# Side-chain substitutions in a minibinder against a bacterial carrier domain-containing protein

The target was a carrier domain-containing protein from Bacteria.

Target sequence: MNDFERPIIEYISIMAAETGAAPVVRDTPLLEIGLLDSISLVKLVHFLEERFKISIPDTEIRAELFESPAKLASYVSRRAAQPA

Starting binder sequence: SSFEEQIAESERRIPELAAQLEEVGAEAKVETAKAEAEAAEEEDPEEGRRRVARVRRRNFERFVLKLHGILDNSLLKKRLKRRIAAGESN

This is the structural model for those sequences.
Amino acid sequence: MNDFERPIIEYISIMAAETGAAPVVRDTPLLEIGLLDSISLVKLVHFLEERFKISIPDTEIRAELFESPAKLASYVSRRAAQPA
Amino acid sequence: SSFEEQIAESERRIPELAAQLEEVGAEAKVETAKAEAEAAEEEDPEEGRRRVARVRRRNFERFVLKLHGILDNSLLKKRLKRRIAAGESN
Repeated sequence: MNDFERPIIEYISIMAAETGAAPVVRDTPLLEIGLLDSISLVKLVHFLEERFKISIPDTEIRAELFESPAKLASYVSRRAAQPA
Repeated sequence: SSFEEQIAESERRIPELAAQLEEVGAEAKVETAKAEAEAAEEEDPEEGRRRVARVRRRNFERFVLKLHGILDNSLLKKRLKRRIAAGESN
């Protein structure tokens, strides 16, 4: 588990616990289990931007990005490697 | 200056924009509940799961489009995200 996956999985698992859902793992299908509705999506994006000091362009907020914690962590890792 | 006017305008619009996003979310919940009821009537559990998954993906994409259409100002976008993350969407 890389340096980006662990914090992302921990945060999403906290979100899941607030709704009574089980903790997530790296391959959990986030869109299919209903964790990422309107408000939770905004909270997750804000967490990523603050925790990893990145800015996610609105045009890059797409469904394929949030399919699993592993895919999200891969995107965040690439974003963090590209200074503004 | 127009800078002070932009700040005052964003403060007036943020509650309205947050309410619009909450309304889209509430509509999405109704559509998901309908899909869950239809899935419960399916004899094939996998077809029921696929029905709900399609609706949830569609609702996610619709919400993102609404968010893009509302946020035409980077300052307003940033303040709206902070307000929602702080749980002040009342």

All structures and binding effects described here were computed rather than measured.

## Binder helices 3 and 1

The first variant carried K81R, in helix 3 of the binder. The original lysine lay against target V42 and formed a salt bridge with target E49. Predicted affinity was essentially unchanged, and the starting design remained the incumbent, the best design so far. Arginine kept both interactions and added a salt bridge to target D58. Either long, basic side chain apparently suited the site, with the extra ion pair bringing no evident benefit.

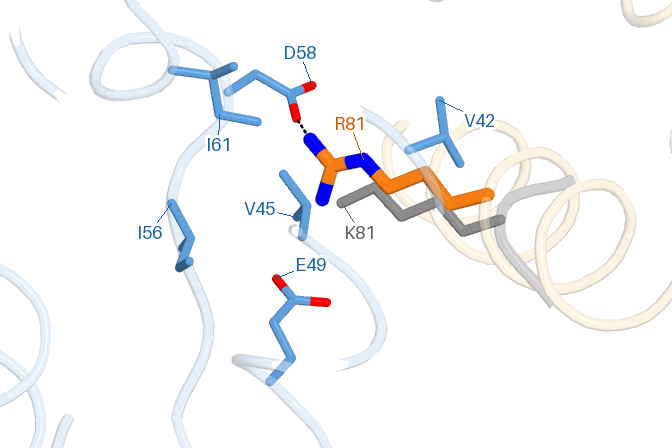
K81R near target V42, E49 and D58, with the old side chain in gray, the new one in orange and target residues in blue. Here and below, any dashes link polar atoms that lie close in one sampled model; a bond that most other predictions lack is treated as absent in the text.

G25D replaced a helix 1 glycine that only grazed target S38. The modelled interaction became much stronger, and this variant became the incumbent. The aspartate rested against target D37 and S38, hydrogen-bonded to S38, and made further hydrogen bonds to the backbone of S38 and I39. These two residues begin a target helix, where exposed backbone amides make good partners for a carboxylate. Capping them probably outweighed the repulsion from nearby D37.

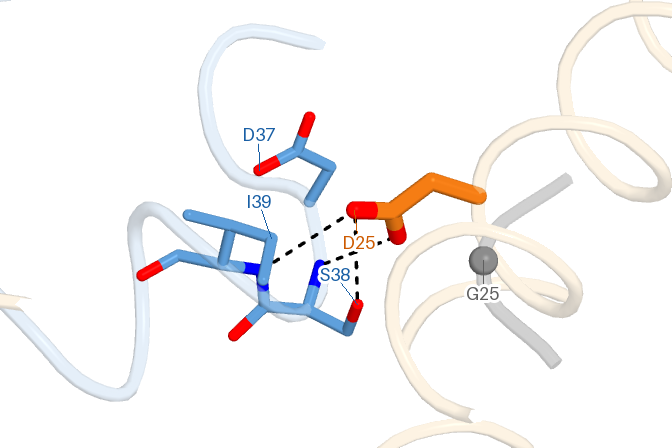
G25D beside target D37, S38 and I39.

One turn earlier in helix 1, L21 hydrogen-bonded through its backbone to target S38 and laid its side chain against S38 and I39. With L21E, predicted affinity fell steeply, and the binder could no longer be placed reliably on the target. A glutamate was probably a poor replacement for a nonpolar side chain sheltered at the interface.

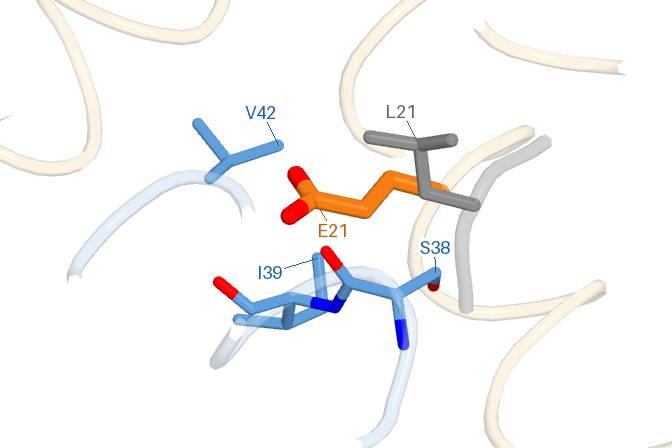
L21E, overlaid on the earlier design's pose, with target S38, I39 and V42.

L21I exchanged the same leucine, the neighbour of target S38 and I39, for its isomer. This too gave a large predicted loss, and L21 was retained. Isoleucine made only glancing contact with those residues and lacked the backbone hydrogen bond, while new contacts from binder R57 to target E67 and binder E61 to target A63 did not compensate. Hydrophobicity alone thus seemed insufficient: isoleucine branches closer to the backbone, and the site apparently depended on leucine's shape.

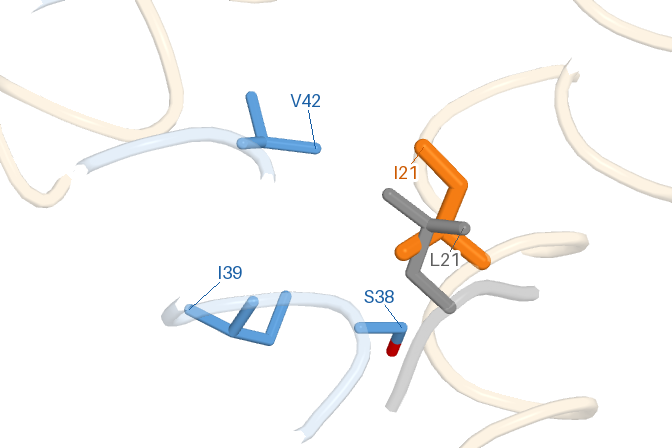
L21I with target S38, I39 and V42.

## Binder helix 2 and the flanking helices

E22W+F60Y+I84M altered all three binder helices. E22 had touched target I39, F60 had sat among target L31, L36, L41, A63 and F66, and I84 had covered target I39, V42 and K43. The combination was predicted to weaken binding greatly and was not kept. No dependable binding mode emerged. A tyrosine hydroxyl could be costly in so nonpolar a pocket, but the bulky tryptophan or the flexible methionine might also have been responsible.

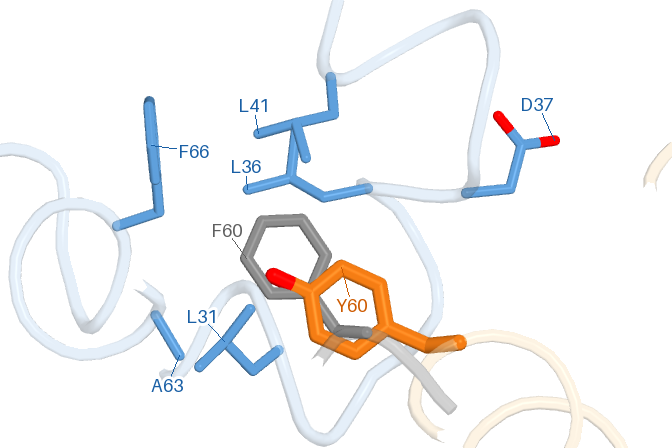
F60Y among target L31, L36, D37, L41, A63 and F66.

R56V removed a helix 2 arginine that hydrogen-bonded to the backbone of target E32 and lay along I33 and G34. Predicted affinity was far lower than the incumbent's, and the position of the binder became uncertain. Valine is too short to span the same distance and has no side-chain hydrogen-bond donor. It is also less favourable in a helix, which may have added to the loss.

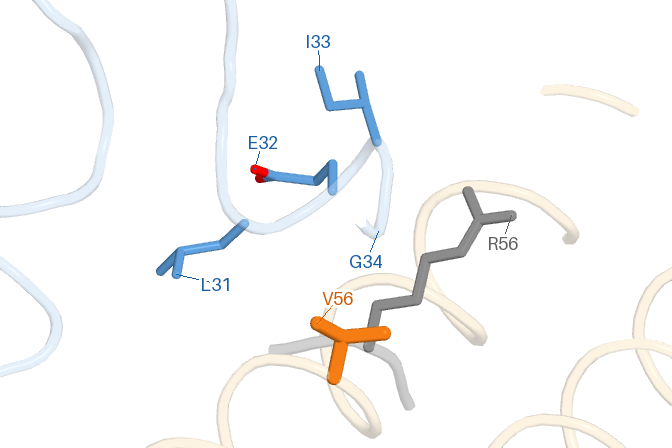
R56V opposite target L31, E32, I33 and G34.

In L21Q+A53L+L67I, the replaced residues were L21, next to target S38 and I39, and two in helix 2: A53, against target E32, and L67, against target V42. The modelled interaction weakened sharply, leaving the incumbent in place. No trustworthy arrangement of the complex was found. The earlier single substitutions made the removal of L21 a plausible cause, although crowding at position 53 or altered branching at 67 could not be excluded.

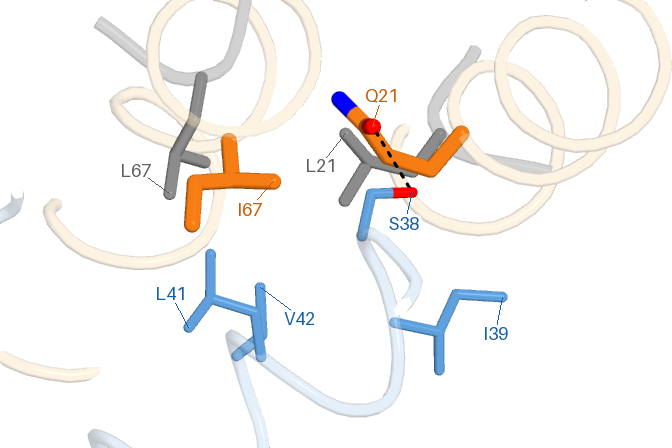
L21Q and L67I with target S38, I39, L41 and V42.

F60M changed only the helix 2 phenylalanine enclosed by target L31, L36, L41, A63 and F66. A large predicted loss followed, and F60 stayed. Methionine still reached L31, L36 and L41 but no longer met A63 or F66, and an added contact between binder R56 and target E32 did not make up the difference. The pocket seemed to need a broad, rigid, nonpolar ring to engage both of its sides.

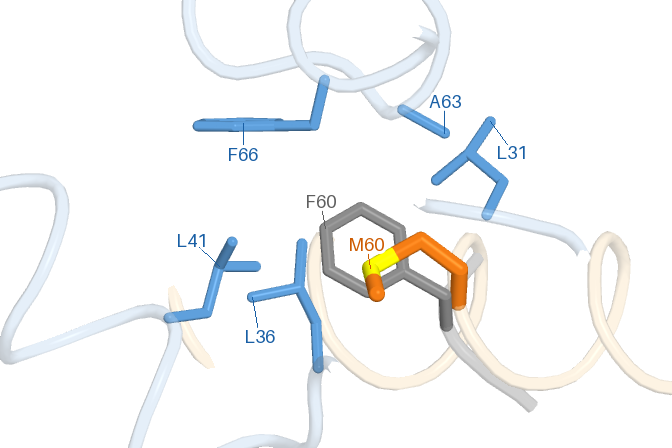
F60M among target L31, L36, L41, A63 and F66.

R57Q+L67V+E88P combined two helix 2 substitutions with one in the binder's tail. R57 had formed a salt bridge with target E67, L67 had touched target V42, and E88 had no persistent partner. Predicted affinity fell, and the variant was set aside. Glutamine only brushed target L31 and A63, valine still met V42, and proline made no lasting contact. Binder A53 also parted from target E32, while binder K81 reached target H46. Loss of the salt bridge was a reasonable explanation, but it was not tested alone.

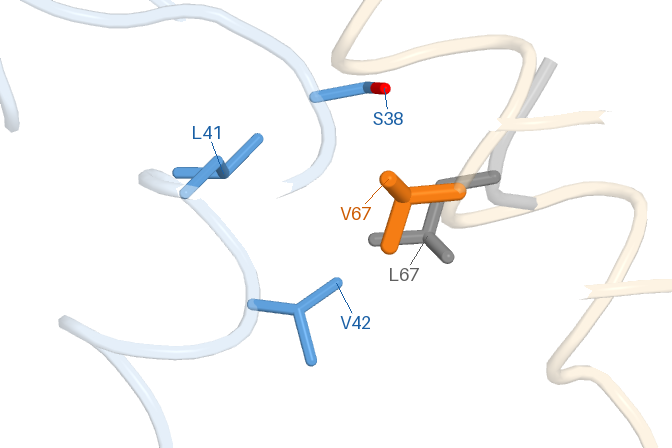
L67V near target S38, L41 and V42.

## Binder helix 1 and the margins of the interface

D25K reversed the charge of the binder aspartate that sat close to target D37 and hydrogen-bonded to S38 and I39. The substitution was predicted to weaken binding severely, so D25 was kept. The complex had no well-defined pose. Although lysine might have been expected to pair with D37, it cannot accept hydrogen bonds from backbone amides. Together with G25D, this suggested that capping the target helix mattered more than complementing the nearest charge.

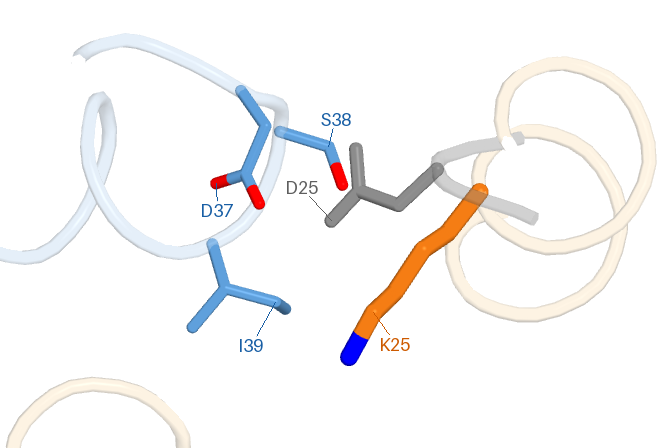
D25K beside target D37, S38 and I39.

A18I enlarged a helix 1 alanine that had only fleeting contact with target I39. Predicted affinity rose, and the variant took over as the incumbent. The contacts did not explain the gain: isoleucine had no steady partner on the target, and binder H68 no longer rested against target D58. An effect on the binder's own packing was possible but remained conjecture.

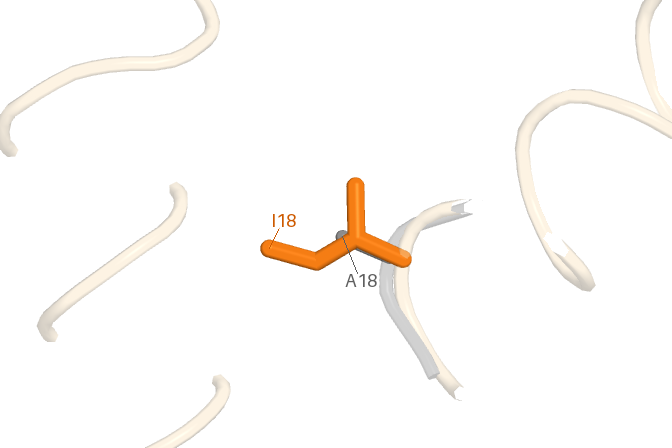
A18I, with no target residue near enough to be drawn.

P15G replaced a helix 1 proline that made no sustained contact with the target. The modelled interaction was about as strong as before, and the substitution was not carried forward. Glycine likewise stayed clear of the target, and the added backbone flexibility appeared to matter little here.

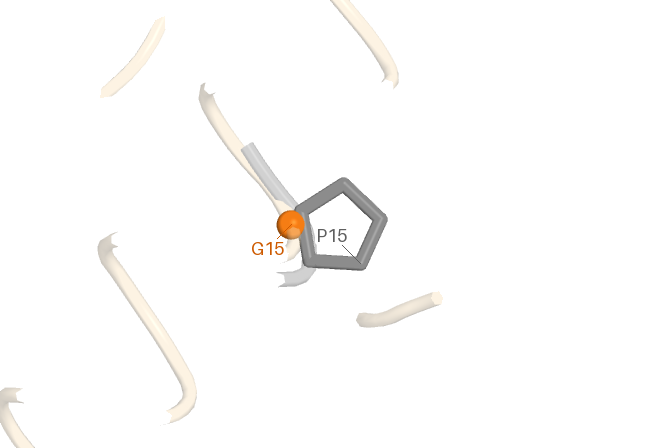
P15G, with no target residue close enough to appear.

L65K put a charge at a helix 2 position where leucine had no regular target contact. Predicted affinity was lower, and the incumbent stood. Lysine did not engage the target either, and binder H68 regained its contact with target D58, so the interface offered no clear reason for the loss. The leucine may have helped to hold the binder's helices together.

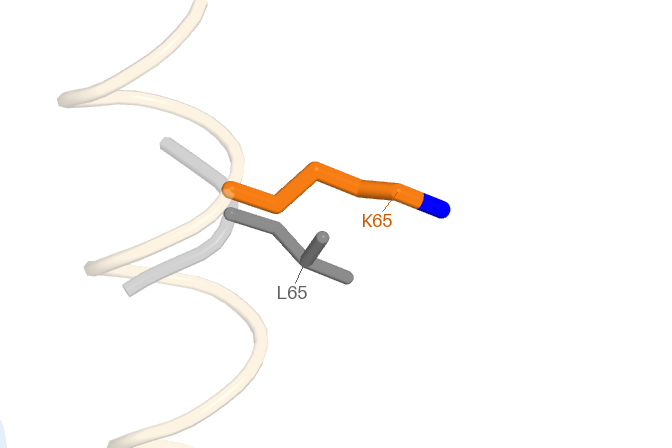
L65K, with no target residue within drawing range.

I84V shortened the helix 3 side chain that covered target I39, V42 and K43. There was no appreciable predicted change, and I84 remained. Valine kept V42 and K43 while giving up I39, which suggested that a smaller branched, nonpolar residue covered enough of this surface.

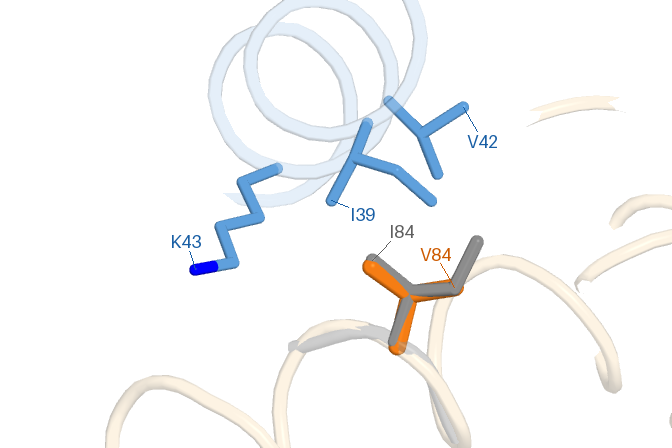
I84V against target I39, V42 and K43.

## Binder helix 2, the loops and helix 3

E42S+F63I+H68N changed one loop residue and two in helix 2. Binder E42 had no steady target contact, F63 lay against target L36, D37 and S38, and H68 hydrogen-bonded to the backbone of target D58 and I61. Predicted affinity stayed about level, and the incumbent was unchanged. Serine remained out of contact, isoleucine kept D37 and S38, and asparagine kept only the bond to I61. Binder R57 gained a salt bridge to target E32, and binder V64 met target A63. The gains and losses may have offset one another.

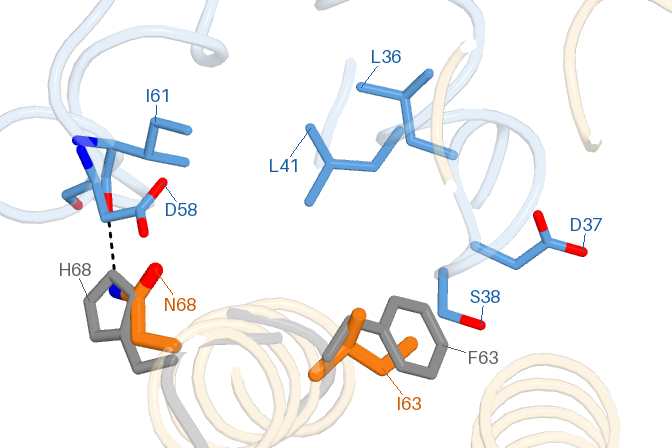
F63I and H68N with target L36, D37, S38, L41, D58 and I61.

E42S+F63I+L71T repeated the substitutions at binder positions 42 and 63, left H68 intact, and replaced a loop leucine that touched target D58. This combination was predicted to strengthen binding and became the incumbent. Neither serine nor threonine held a target contact, and isoleucine again met D37 and S38. Salt bridges appeared from binder R57 to target E32 and from binder K81 to target D58, while binder L21, E22 and D25 lost their contacts with target I39. The new ion pairs may have helped. The difference from the preceding variant could have reflected keeping H68, introducing T71 or both, so no single substitution could be credited.

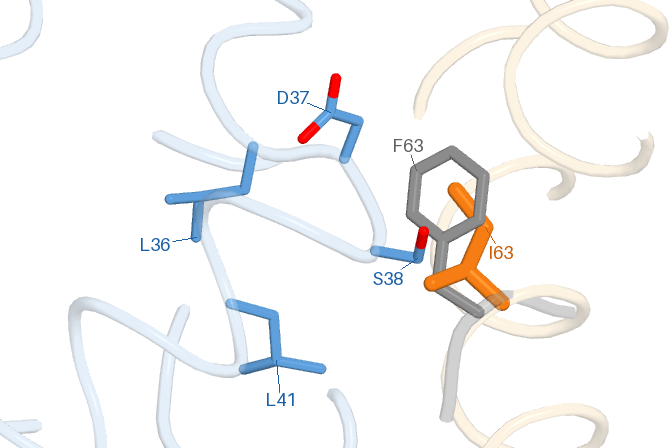
F63I with target L36, D37, S38 and L41.

S89V altered a serine in the binder's tail that had no stable contact with the target. Predicted affinity hardly moved, and the serine was retained. Valine also found no partner, as might be expected at a position outside the interface.

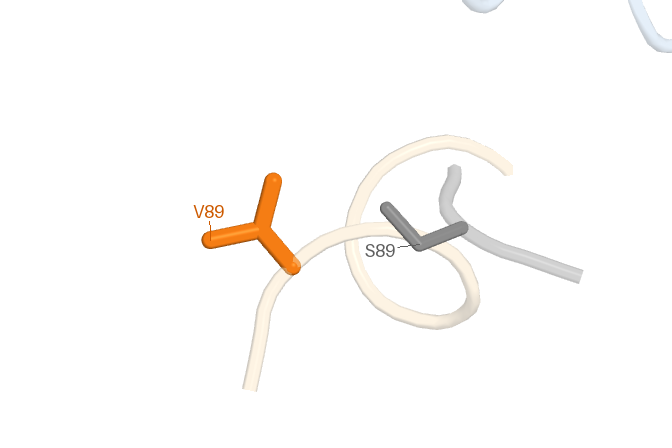
S89V, with the old binder overlaid on the new pose and no target residue near enough to be drawn.

L21A+L67K+I84T replaced a hydrophobic residue in each binder helix. L21 had contacted target S38, L67 had lain against target L41 and V42, and I84 had covered target I39, V42 and K43. The result was a large predicted loss, and the variant was discarded. The binder shifted, bringing A21 to target I39 and K67 to target D58 and I61, while T84 only skimmed target E18 and K43. Binder R57, K77 and K81 lost interactions with target E67, D58 and V42, respectively. Removing so much nonpolar surface probably unseated the binder, though the individual contributions could not be separated.

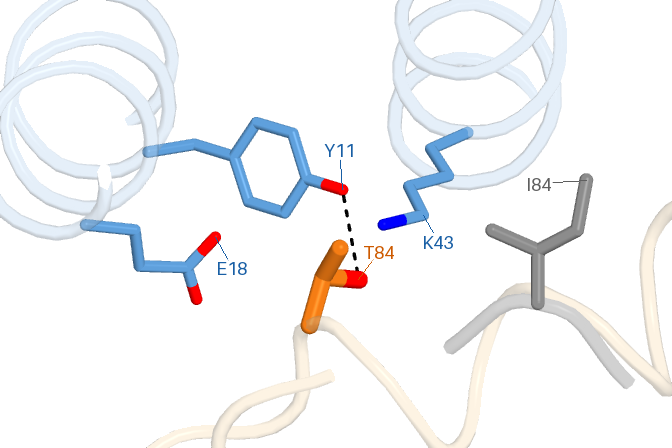
I84T, with the old binder overlaid on the new pose, near target Y11, E18 and K43.

## The interface as a whole

The best design overall carried A18I+G25D+E42S+F63I+L71T. Its predicted affinity was far higher than that of the starting design, and its interface was modelled with confidence.

Final binder sequence: SSFEEQIAESERRIPELIAQLEEVDAEAKVETAKAEAEAAESEDPEEGRRRVARVRRRNFERIVLKLHGITDNSLLKKRLKRRIAAGESN

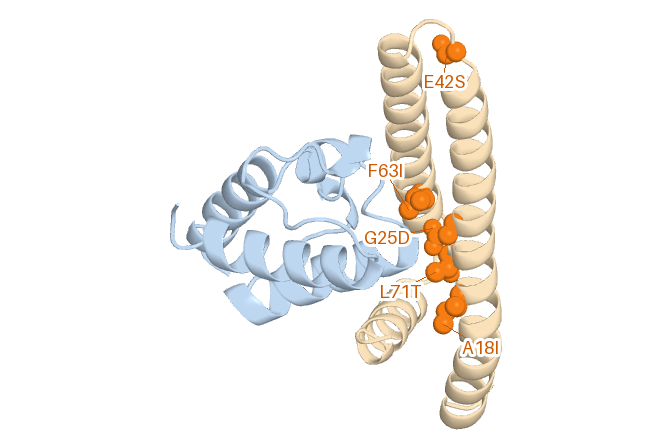
The final complex, with the target in pale blue, the binder in pale orange and the side chains that differ from the start as orange spheres.

The predictions most clearly favored four binder side chains. Aspartate at 25 hydrogen-bonded to the start of the target helix at S38, and leucine at 21 fitted against the same serine. Phenylalanine at 60 filled the pocket formed by target L31, L36, L41, A63 and F66, while arginine at 56 reached the backbone of target E32.

Around these, the favored designs had nonpolar residues at binder positions 67 and 84 over target V42, with valine serving about as well as isoleucine at 84. Basic residues faced the acidic rim, binder R57 pairing with target E32 and E67, and binder K77 and K81 with target D58. Arginine was tolerated at 81, and the individual value of these salt bridges was not established. Away from direct contact, the predictions preferred isoleucine to alanine at binder position 18 and leucine to lysine at 65.

The predictions argued against lysine at binder position 25 despite the neighbouring target aspartate, against glutamate or even isoleucine at 21, and against giving up the ring at 60 or the long hydrogen-bond donor at 56. They also disfavored stripping several hydrophobic contacts at once. On this target, computed affinity appeared to depend more on precise shape and backbone hydrogen bonding than on simply adding contacts or opposite charges.